The target is a small, acid-soluble spore protein of the alpha/beta type, from Bacillota.

Target sequence: MPKNAKSPSGKGKQKKPKELTPLDRLKLEIAKELGLAEKIASAGWAELTAAESGRLGGVLNRRLKELQLAIGPKGTLIPTAKS

Starting antibody Fv, with heavy and light chains each numbered sequentially: VH: QVQLVQSGAEVKKPGSSVKVSCKASGGSFSYYVFGWVRQAPGQGLEWVGSVLMFNGLTNYARKFQGRVTITADKSSNIAYMELTSLRFEDTAVYYCARRPLFYATPDDYYDEDDQEVWGQGTTVTVSS VL: QSALTQPPSASGSPGQSVTISCTGTYNTVGYIDYASWYQQHAGKVPKLMIFETNERASGVPDRFSGSKSGNTASLTVSGLQAEDEADYYCSSFRLLKLIWVFGGGTKLTVL

Folding the sequences together gives this model.
Amino acid sequence: MPKNAKSPSGKGKQKKPKELTPLDRLKLEIAKELGLAEKIASAGWAELTAAESGRLGGVLNRRLKELQLAIGPKGTLIPTAKS
Amino acid sequence: QVQLVQSGAEVKKPGSSVKVSCKASGGSFSYYVFGWVRQAPGQGLEWVGSVLMFNGLTNYARKFQGRVTITADKSSNIAYMELTSLRFEDTAVYYCARRPLFYATPDDYYDEDDQEVWGQGTTVTVSS
Amino acid sequence: QSALTQPPSASGSPGQSVTISCTGTYNTVGYIDYASWYQQHAGKVPKLMIFETNERASGVPDRFSGSKSGNTASLTVSGLQAEDEADYYCSSFRLLKLIWVFGGGTKLTVL
Repeated sequence: MPKNAKSPSGKGKQKKPKELTPLDRLKLEIAKELGLAEKIASAGWAELTAAESGRLGGVLNRRLKELQLAIGPKGTLIPTAKS
Repeated sequence: QVQLVQSGAEVKKPGSSVKVSCKASGGSFSYYVFGWVRQAPGQGLEWVGSVLMFNGLTNYARKFQGRVTITADKSSNIAYMELTSLRFEDTAVYYCARRPLFYATPDDYYDEDDQEVWGQGTTVTVSS
Repeated sequence: QSALTQPPSASGSPGQSVTISCTGTYNTVGYIDYASWYQQHAGKVPKLMIFETNERASGVPDRFSGSKSGNTASLTVSGLQAEDEADYYCSSFRLLKLIWVFGGGTKLTVL
């Protein structure tokens, strides 16, 4: 199973690539906290202003620190190395 | 195959405390969340609180704030839930459950051993 | 007061399909991004049936399926069998705050 050699154990169930990444899921939770969920649902992510996107990015950084997570490859979230 | 084994049944008086343990067998390192969920007789499932195993970060349902403490011992792979100032309505089966923090991976793979698993439950009876 | 609302009961005859709904609020606690579904027979531990809204847990027959539309998740049981008579719970998990919310449960009766 060559295309699956990178998986954690090589025996897991596959998730299709069209699923939101862990990072994208976290961004969406933050957007809901900021009251942007209806705008994103109706008009899309591209309709966020620079100010709104900046706020989301700032909250994302704070939440990652609180959870002790770092951004990993391909939108994964991984534990920070040692604290 | 991971199993969660919980401590045995407890009979407690009102006003006392109970501490339930939940030991995971198998698995070596954890991006897991341990959740505590209770079920009173004839009632539904009710979340009590959660702990993130690798750093001990917790959150509790508002109903239990101030009376519950959930801890994790990463080295022994044991989660604990302590509930204080017990009342008659705290009579329930207390379950622990373990799930991965994330199911999705960038490569459409995850380890089947990371699937959510539940302990057998611990009956706590509060009676005078 | 669960943040996830399920009908208290549902019923169907053998061979039919039944759909159980789970509706959240659009606040932080009750929003459904991804749902899980559990089956519980009397006196037993809840059994995970569906996770990530539409993924069947290991060993679950394909007549159990999940879906979501807006803030409503659904569990569909097709080809209903007598052993499907049980209580069914939905849940949602909030990553940011580690909040695990359960619906009030639905008693499924097979007529």

None of these binders was made or tested, so every structure and binding effect is a prediction.

## Design 1

Q: What comes of heavy L to I at position 101 and light Y to G at position 31?

A: Predicted affinity is about the same, and the starting design remains the template. Light G31 gives up the tyrosine's packing against target K32, and heavy I101 loses a glancing contact with target L69. The binder shifts, and a new salt bridge from light K97 to target E33 may offset the losses.

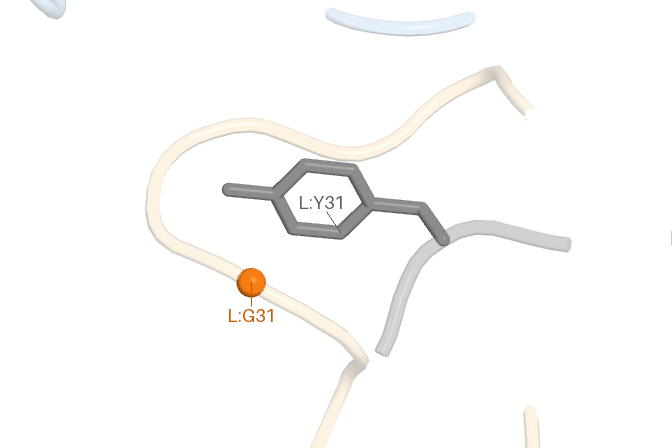
Light Y to G at position 31, with the old binder overlaid on the new pose, the old side chain gray, the new orange, and no target residue (otherwise blue) near enough to draw. Here and below, any dashes link polar atoms that lie close in one sampled model; the description keeps to bonds found in a majority of the models.

## Design 2

Q: How do heavy D to F at position 107, heavy Y to G at position 109 and light F to Y at position 51 fare?

A: The predicted effect is neutral, so the template stays. Heavy 107 loses its salt bridge to target K6, and heavy 109 its packing against target Q14, suggesting that these contacts are dispensable. Light 51, in the framework, engages the target in neither form.

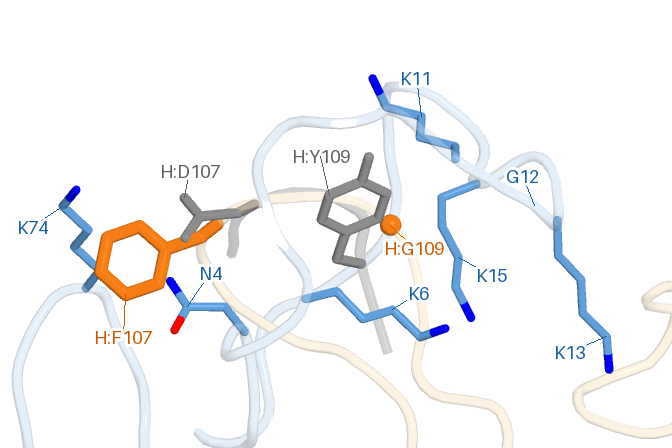
Heavy D to F at position 107 and Y to G at position 109, with target residues including K6, K13 and K15.

## Design 3

Q: What follows from heavy Y to D at position 110 and light R to S at position 94?

A: The pair is predicted to improve binding and becomes the template. In CDR-L3, light R94 held a positive charge near target K32, whereas serine hydrogen-bonds to target E29. Heavy 110 loses its packing against target K15 as the pose changes. Trading repulsion for a hydrogen bond is a plausible cause, though neither substitution is tested alone.

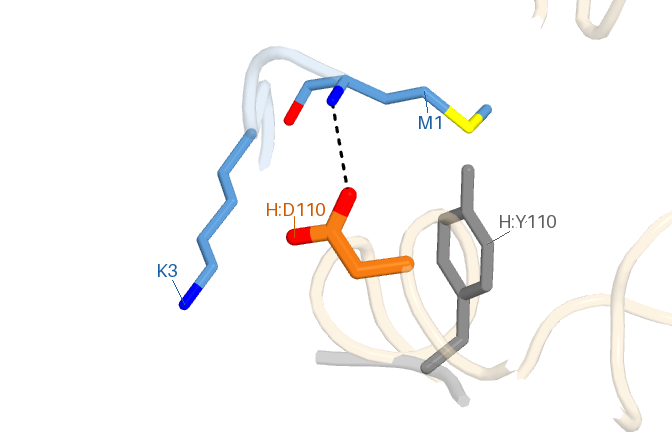
Heavy Y to D at position 110, with target M1 and K3 and the old binder overlaid on the new pose.

## Design 4

Q: What about heavy Y to N at position 31 and light N to S at position 54?

A: The calculation has no clear preference, and the template stands. Heavy Y31 hydrogen-bonds to the backbone of target Q68 and rests against target L69 and P79. Asparagine keeps only P79, but a new bond from heavy N55 to the backbone of target L67 may compensate. Light 54 stays out of contact.

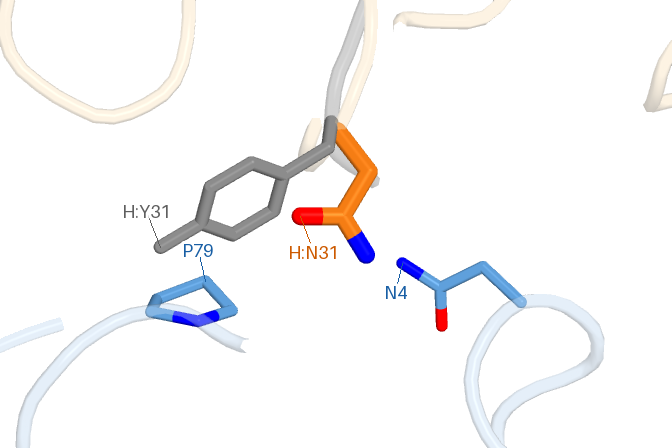
Heavy Y to N at position 31, with target N4 and P79 and the old binder overlaid on the new pose.

## Design 5

Q: What do heavy Y to G at position 31, heavy L to G at position 101 and light F to L at position 93 do?

A: Predicted affinity is lower, so they are dropped. Heavy G31 loses target Q68, L69 and P79, and heavy F102, beside the other new glycine, leaves target P22. Light 93 grazes target E29 either way. Lost packing and more flexible loops could both contribute.

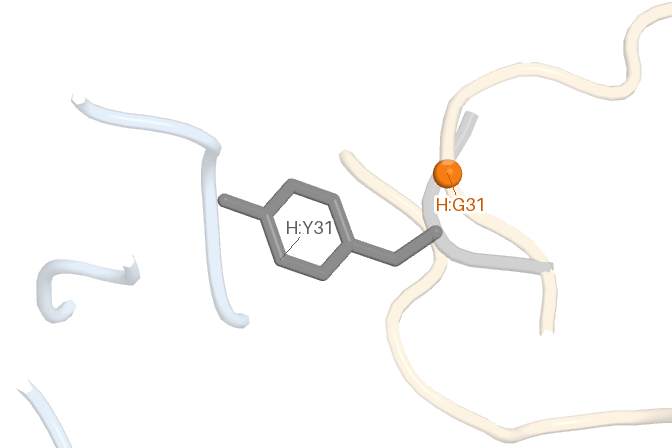
Heavy Y to G at position 31, with the old binder overlaid on the new pose and no target residue near enough to draw.

## Design 6

Q: How does binding respond to heavy F to Y at position 102 and light L to F at position 96?

A: It is predicted to stay about level, and the template is retained. Heavy Y102 gains a hydrogen bond to the backbone of target L77 but loses target L69. Light F96 keeps the leucine's contacts and adds target V59, so this helical surface seems to accommodate a larger hydrophobic group.

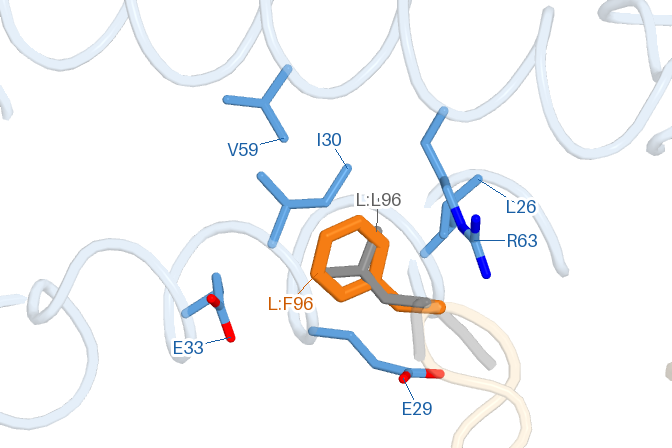
Light L to F at position 96, among target L26, E29, I30, E33, V59 and R63.

## Design 7

Q: What results from light D to E at position 33 and light F to Y at position 93?

A: The pair is disfavored by the calculation and set aside. Light E33 preserves the salt bridge to target K32 and adds packing against target L28, while light 93 still only brushes target E29. These contacts do not explain the loss.

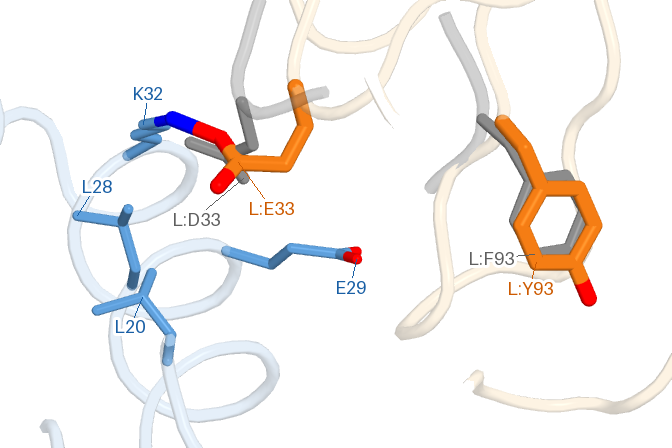
Light D to E at position 33 and F to Y at position 93, with target L20, L28, E29 and K32.

## Design 8

Q: What happens with heavy L to V at position 57, light T to D at position 28 and light Y to S at position 31?

A: Predicted affinity hardly moves, and the template stays. Heavy V57 has only marginal contact with target L67, which heavy N55 and light L98 now engage. Light S31 replaces packing against target K32 with a hydrogen bond, and light 28 loses only faint contacts. The exchanges may cancel.

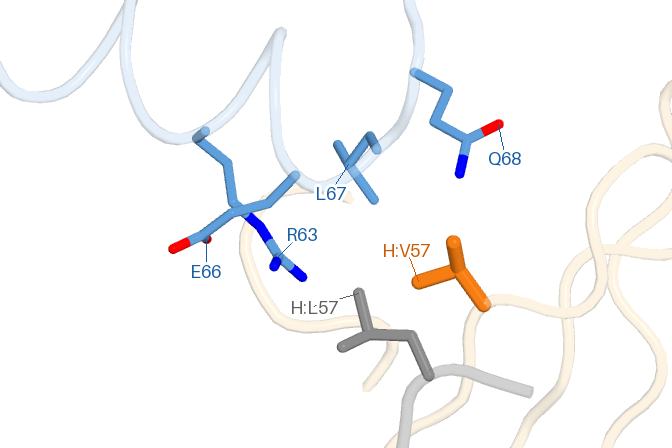
Heavy L to V at position 57, with target R63, E66, L67 and Q68.

## Design 9

Q: In the light chain, how do Y to N at position 26, A to I at position 57 and K to W at position 97 fare?

A: There is no predicted gain or loss, and none is kept. Light W97 lies against target E33 and R63, which the lysine only skimmed, without evident benefit. The other two positions remain off the interface.

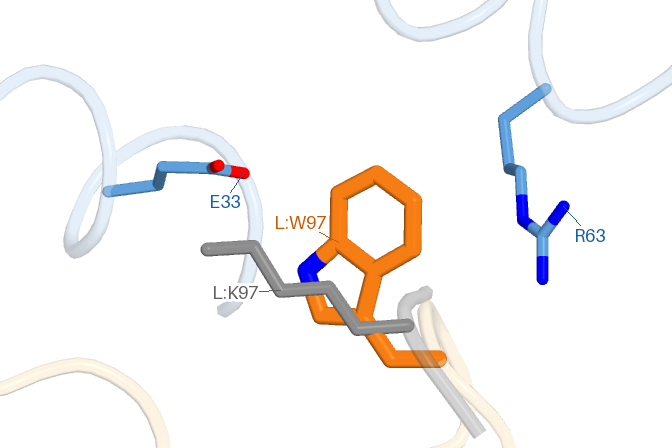
Light K to W at position 97, with target E33 and R63.

## Design 10

Q: What comes of heavy Y to M at position 109 and light E to S at position 55?

A: The predicted effect is neutral, leaving the template in place. Heavy 109 loses a glancing contact with target E19, and light 55 has no lasting partner before or after, so probably little is at stake.

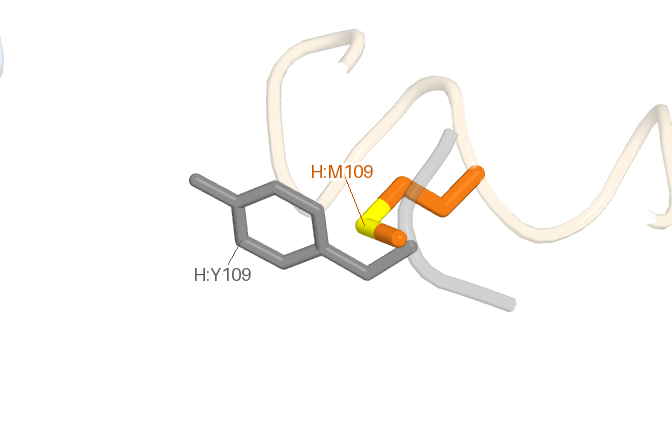
Heavy Y to M at position 109, with the old binder overlaid on the new pose and no target residue near enough to draw.

## Design 11

Q: What about heavy P to Q at position 106 and light Y to R at position 34?

A: Predicted binding is essentially unchanged, and neither is adopted. Heavy 106 loses target E19. Light R34 loses target L20 and still lies against target R25, now pairing like charges. The contacts do not show why these apparent costs are tolerated.

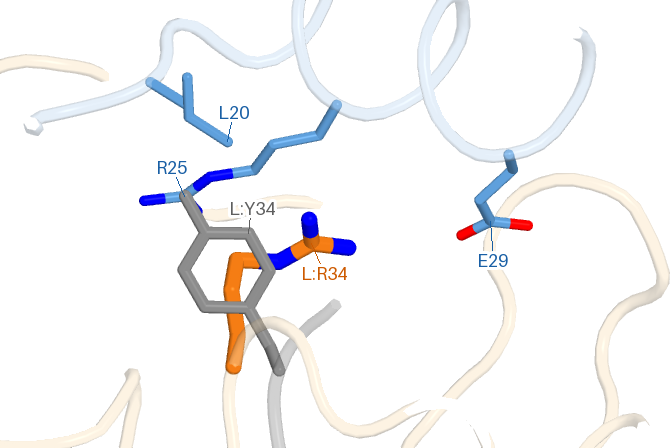
Light Y to R at position 34, with target L20, R25 and E29.

## Design 12

Q: What follows from heavy N to D at position 55, light Y to R at position 26 and light L to Y at position 98?

A: A large predicted loss follows, and the template stands. Heavy N55 packs against and hydrogen-bonds to target Q68; aspartate, charged and lacking the amide donor, does neither. Light Y98 gains a hydrogen bond to target R63, and light 26 stays clear. Meanwhile, light L95 slips from hydrophobic target L26 toward R25 and E29. Either the lost Q68 contact or this slippage could be responsible.

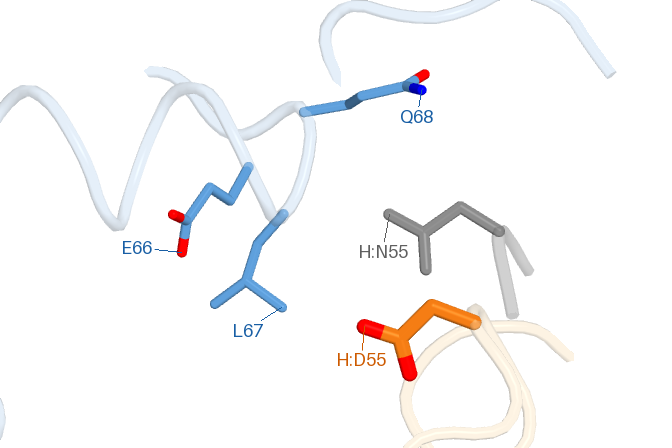
Heavy N to D at position 55, with target E66, L67 and Q68.

## Design 13

Q: What do heavy Y to S at position 31, heavy F to V at position 54 and light E to I at position 55 do?

A: They are predicted to impair binding and are discarded. Heavy S31 loses target Q68, L69 and P79, while heavy V54 keeps target Q68 but loses A81. Light 55 has no partner. Target P79 may matter here: asparagine at heavy 31 reaches it in a neutral design, whereas glycine and serine miss it in disfavored ones.

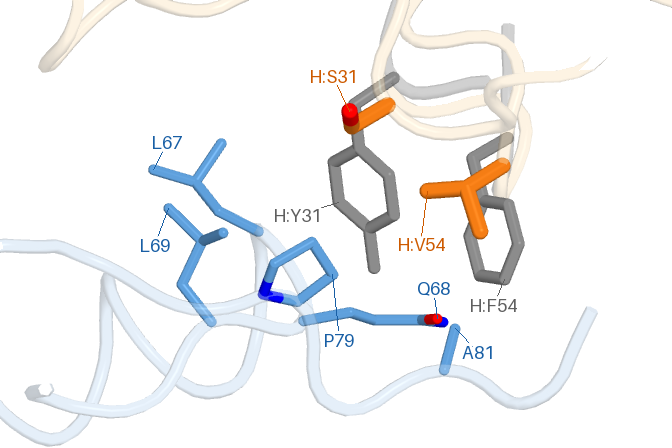
Heavy Y to S at position 31 and F to V at position 54, with target L67, Q68, L69, P79 and A81.

## Design 14

Q: In the heavy chain, what results from N to S at position 55, L to V at position 57 and F to Y at position 102?

A: Predicted affinity is higher, and this becomes the template. Heavy S55 rests against target Q68 without the former hydrogen bond. Heavy V57 holds target L67, now joined by heavy L52. Heavy Y102 keeps target P22 and L77, loses L69, and bonds to the L77 backbone, presumably through its hydroxyl. The valine and tyrosine each appeared in neutral designs, so the gain may come from the serine or from the combination.

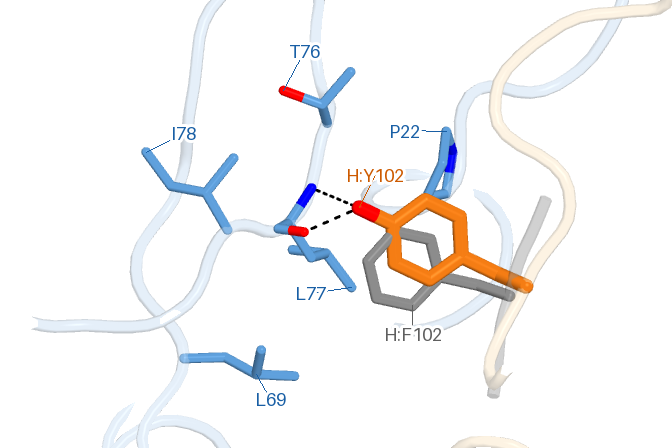
Heavy F to Y at position 102, with target P22, L69, T76, L77 and I78.

## Design 15

Q: How do heavy P to D at position 106 and light K to R at position 97 fare?

A: The pair is favored by the calculation and joins the template. Light R97 retains the salt bridge that lysine now makes to target E33, despite lying near positively charged target R63. Heavy 106 holds no lasting contact in either form. Better bridge geometry or a loop freed of proline might help, but the contacts leave the cause unclear.

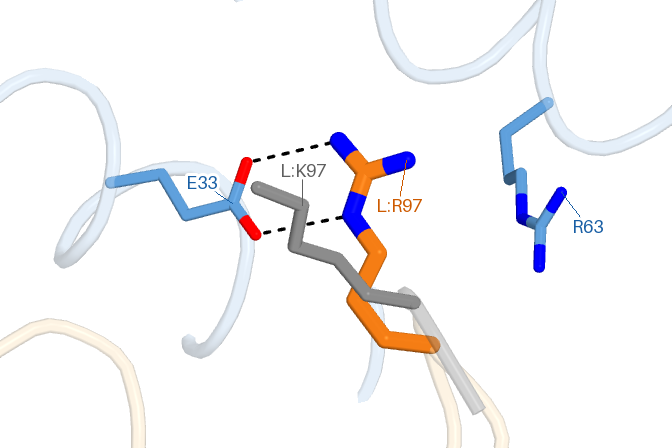
Light K to R at position 97, with target E33 and R63.

## Design 16

Q: What happens with heavy A to D at position 104 and light G to V at position 30?

A: The calculation rates this level with the template, which is retained. Heavy D104 just brushes target T76, and light 30 stays unengaged. Heavy T105 settles against target E19 with no apparent net benefit.

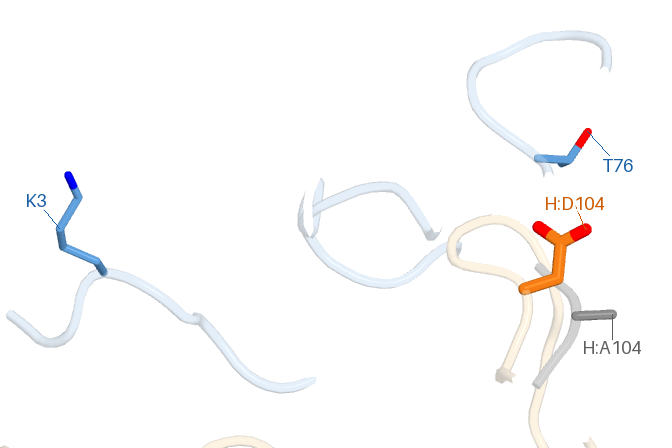
Heavy A to D at position 104, with target K3 and T76.

## Design 17

Q: What comes of light L to T at position 95 and light R to S at position 97?

A: The predicted effect is strongly negative, and neither is kept. Light T95 retains the backbone hydrogen bond to target E29 but loses the leucine's packing against target P22 and L26. Light S97 forfeits the salt bridge to target E33. Light L96 also leaves target E33, and heavy V57 leaves target L67. Removing hydrophobic and charged anchors together probably loosens CDR-L3, though their shares cannot be separated.

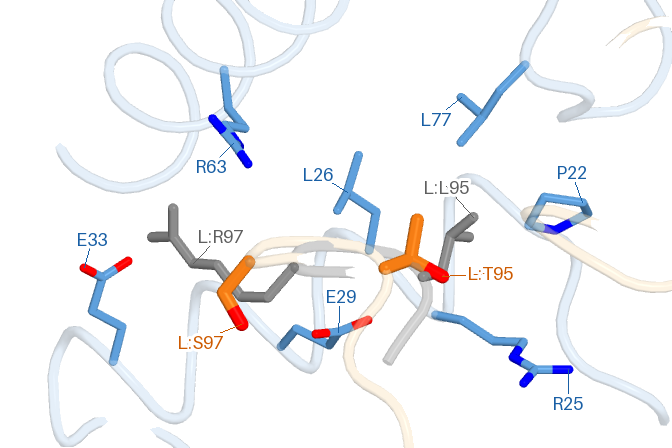
Light L to T at position 95 and R to S at position 97, with target residues including P22, L26, E29, E33 and R63.

## What the predictions favor

Design 15 is the best overall, with a confidently modelled interface and predicted binding far better than at the start. It carries heavy S55, V57, Y102, D106 and D110, and light S94 and R97.

Final sequence: VH: QVQLVQSGAEVKKPGSSVKVSCKASGGSFSYYVFGWVRQAPGQGLEWVGSVLMFSGVTNYARKFQGRVTITADKSSNIAYMELTSLRFEDTAVYYCARRPLYYATDDDYDDEDDQEVWGQGTTVTVSS VL: QSALTQPPSASGSPGQSVTISCTGTYNTVGYIDYASWYQQHAGKVPKLMIFETNERASGVPDRFSGSKSGNTASLTVSGLQAEDEADYYCSSFSLLRLIWVFGGGTKLTVL

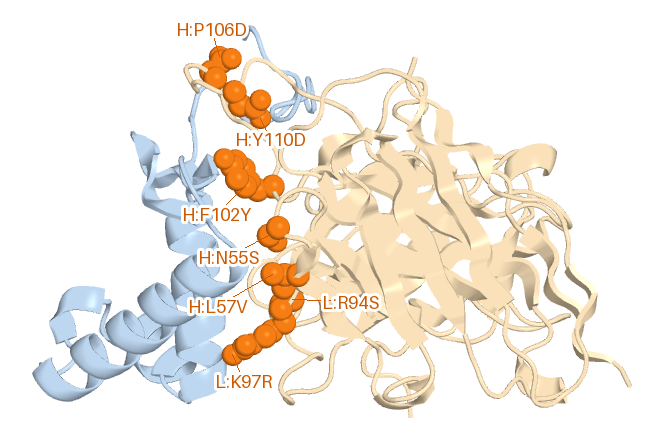
The final complex, with the target pale blue, the binder pale orange and side chains that differ from the start as orange spheres.

Because substitutions always come in groups, individual preferences are inferences. On the target's helices, the predictions favor a small polar residue at light 94 for target E29, leucine at light 95 for target P22 and L26, leucine or phenylalanine at light 96 for target L26 and I30, and arginine at light 97 for target E33. The backbones of light 95 and 96 also bond to target E29, while acidic light D33 and E52 pair with target K32 and R25.

In the heavy chain, they favor tyrosine at 102 for target P22 and the L77 backbone, a residue at 31 that reaches target P79, phenylalanine at 54 beside it, hydrophobic groups at 52 and 57 for target L67, and an uncharged polar residue at 55 for target Q68.

The predictions argue against glycine or serine at heavy 31, aspartate at heavy 55, arginine at light 94, light E33 combined with Y93, and small polar residues at both light 95 and 97. Extra contact alone does not reliably raise predicted affinity.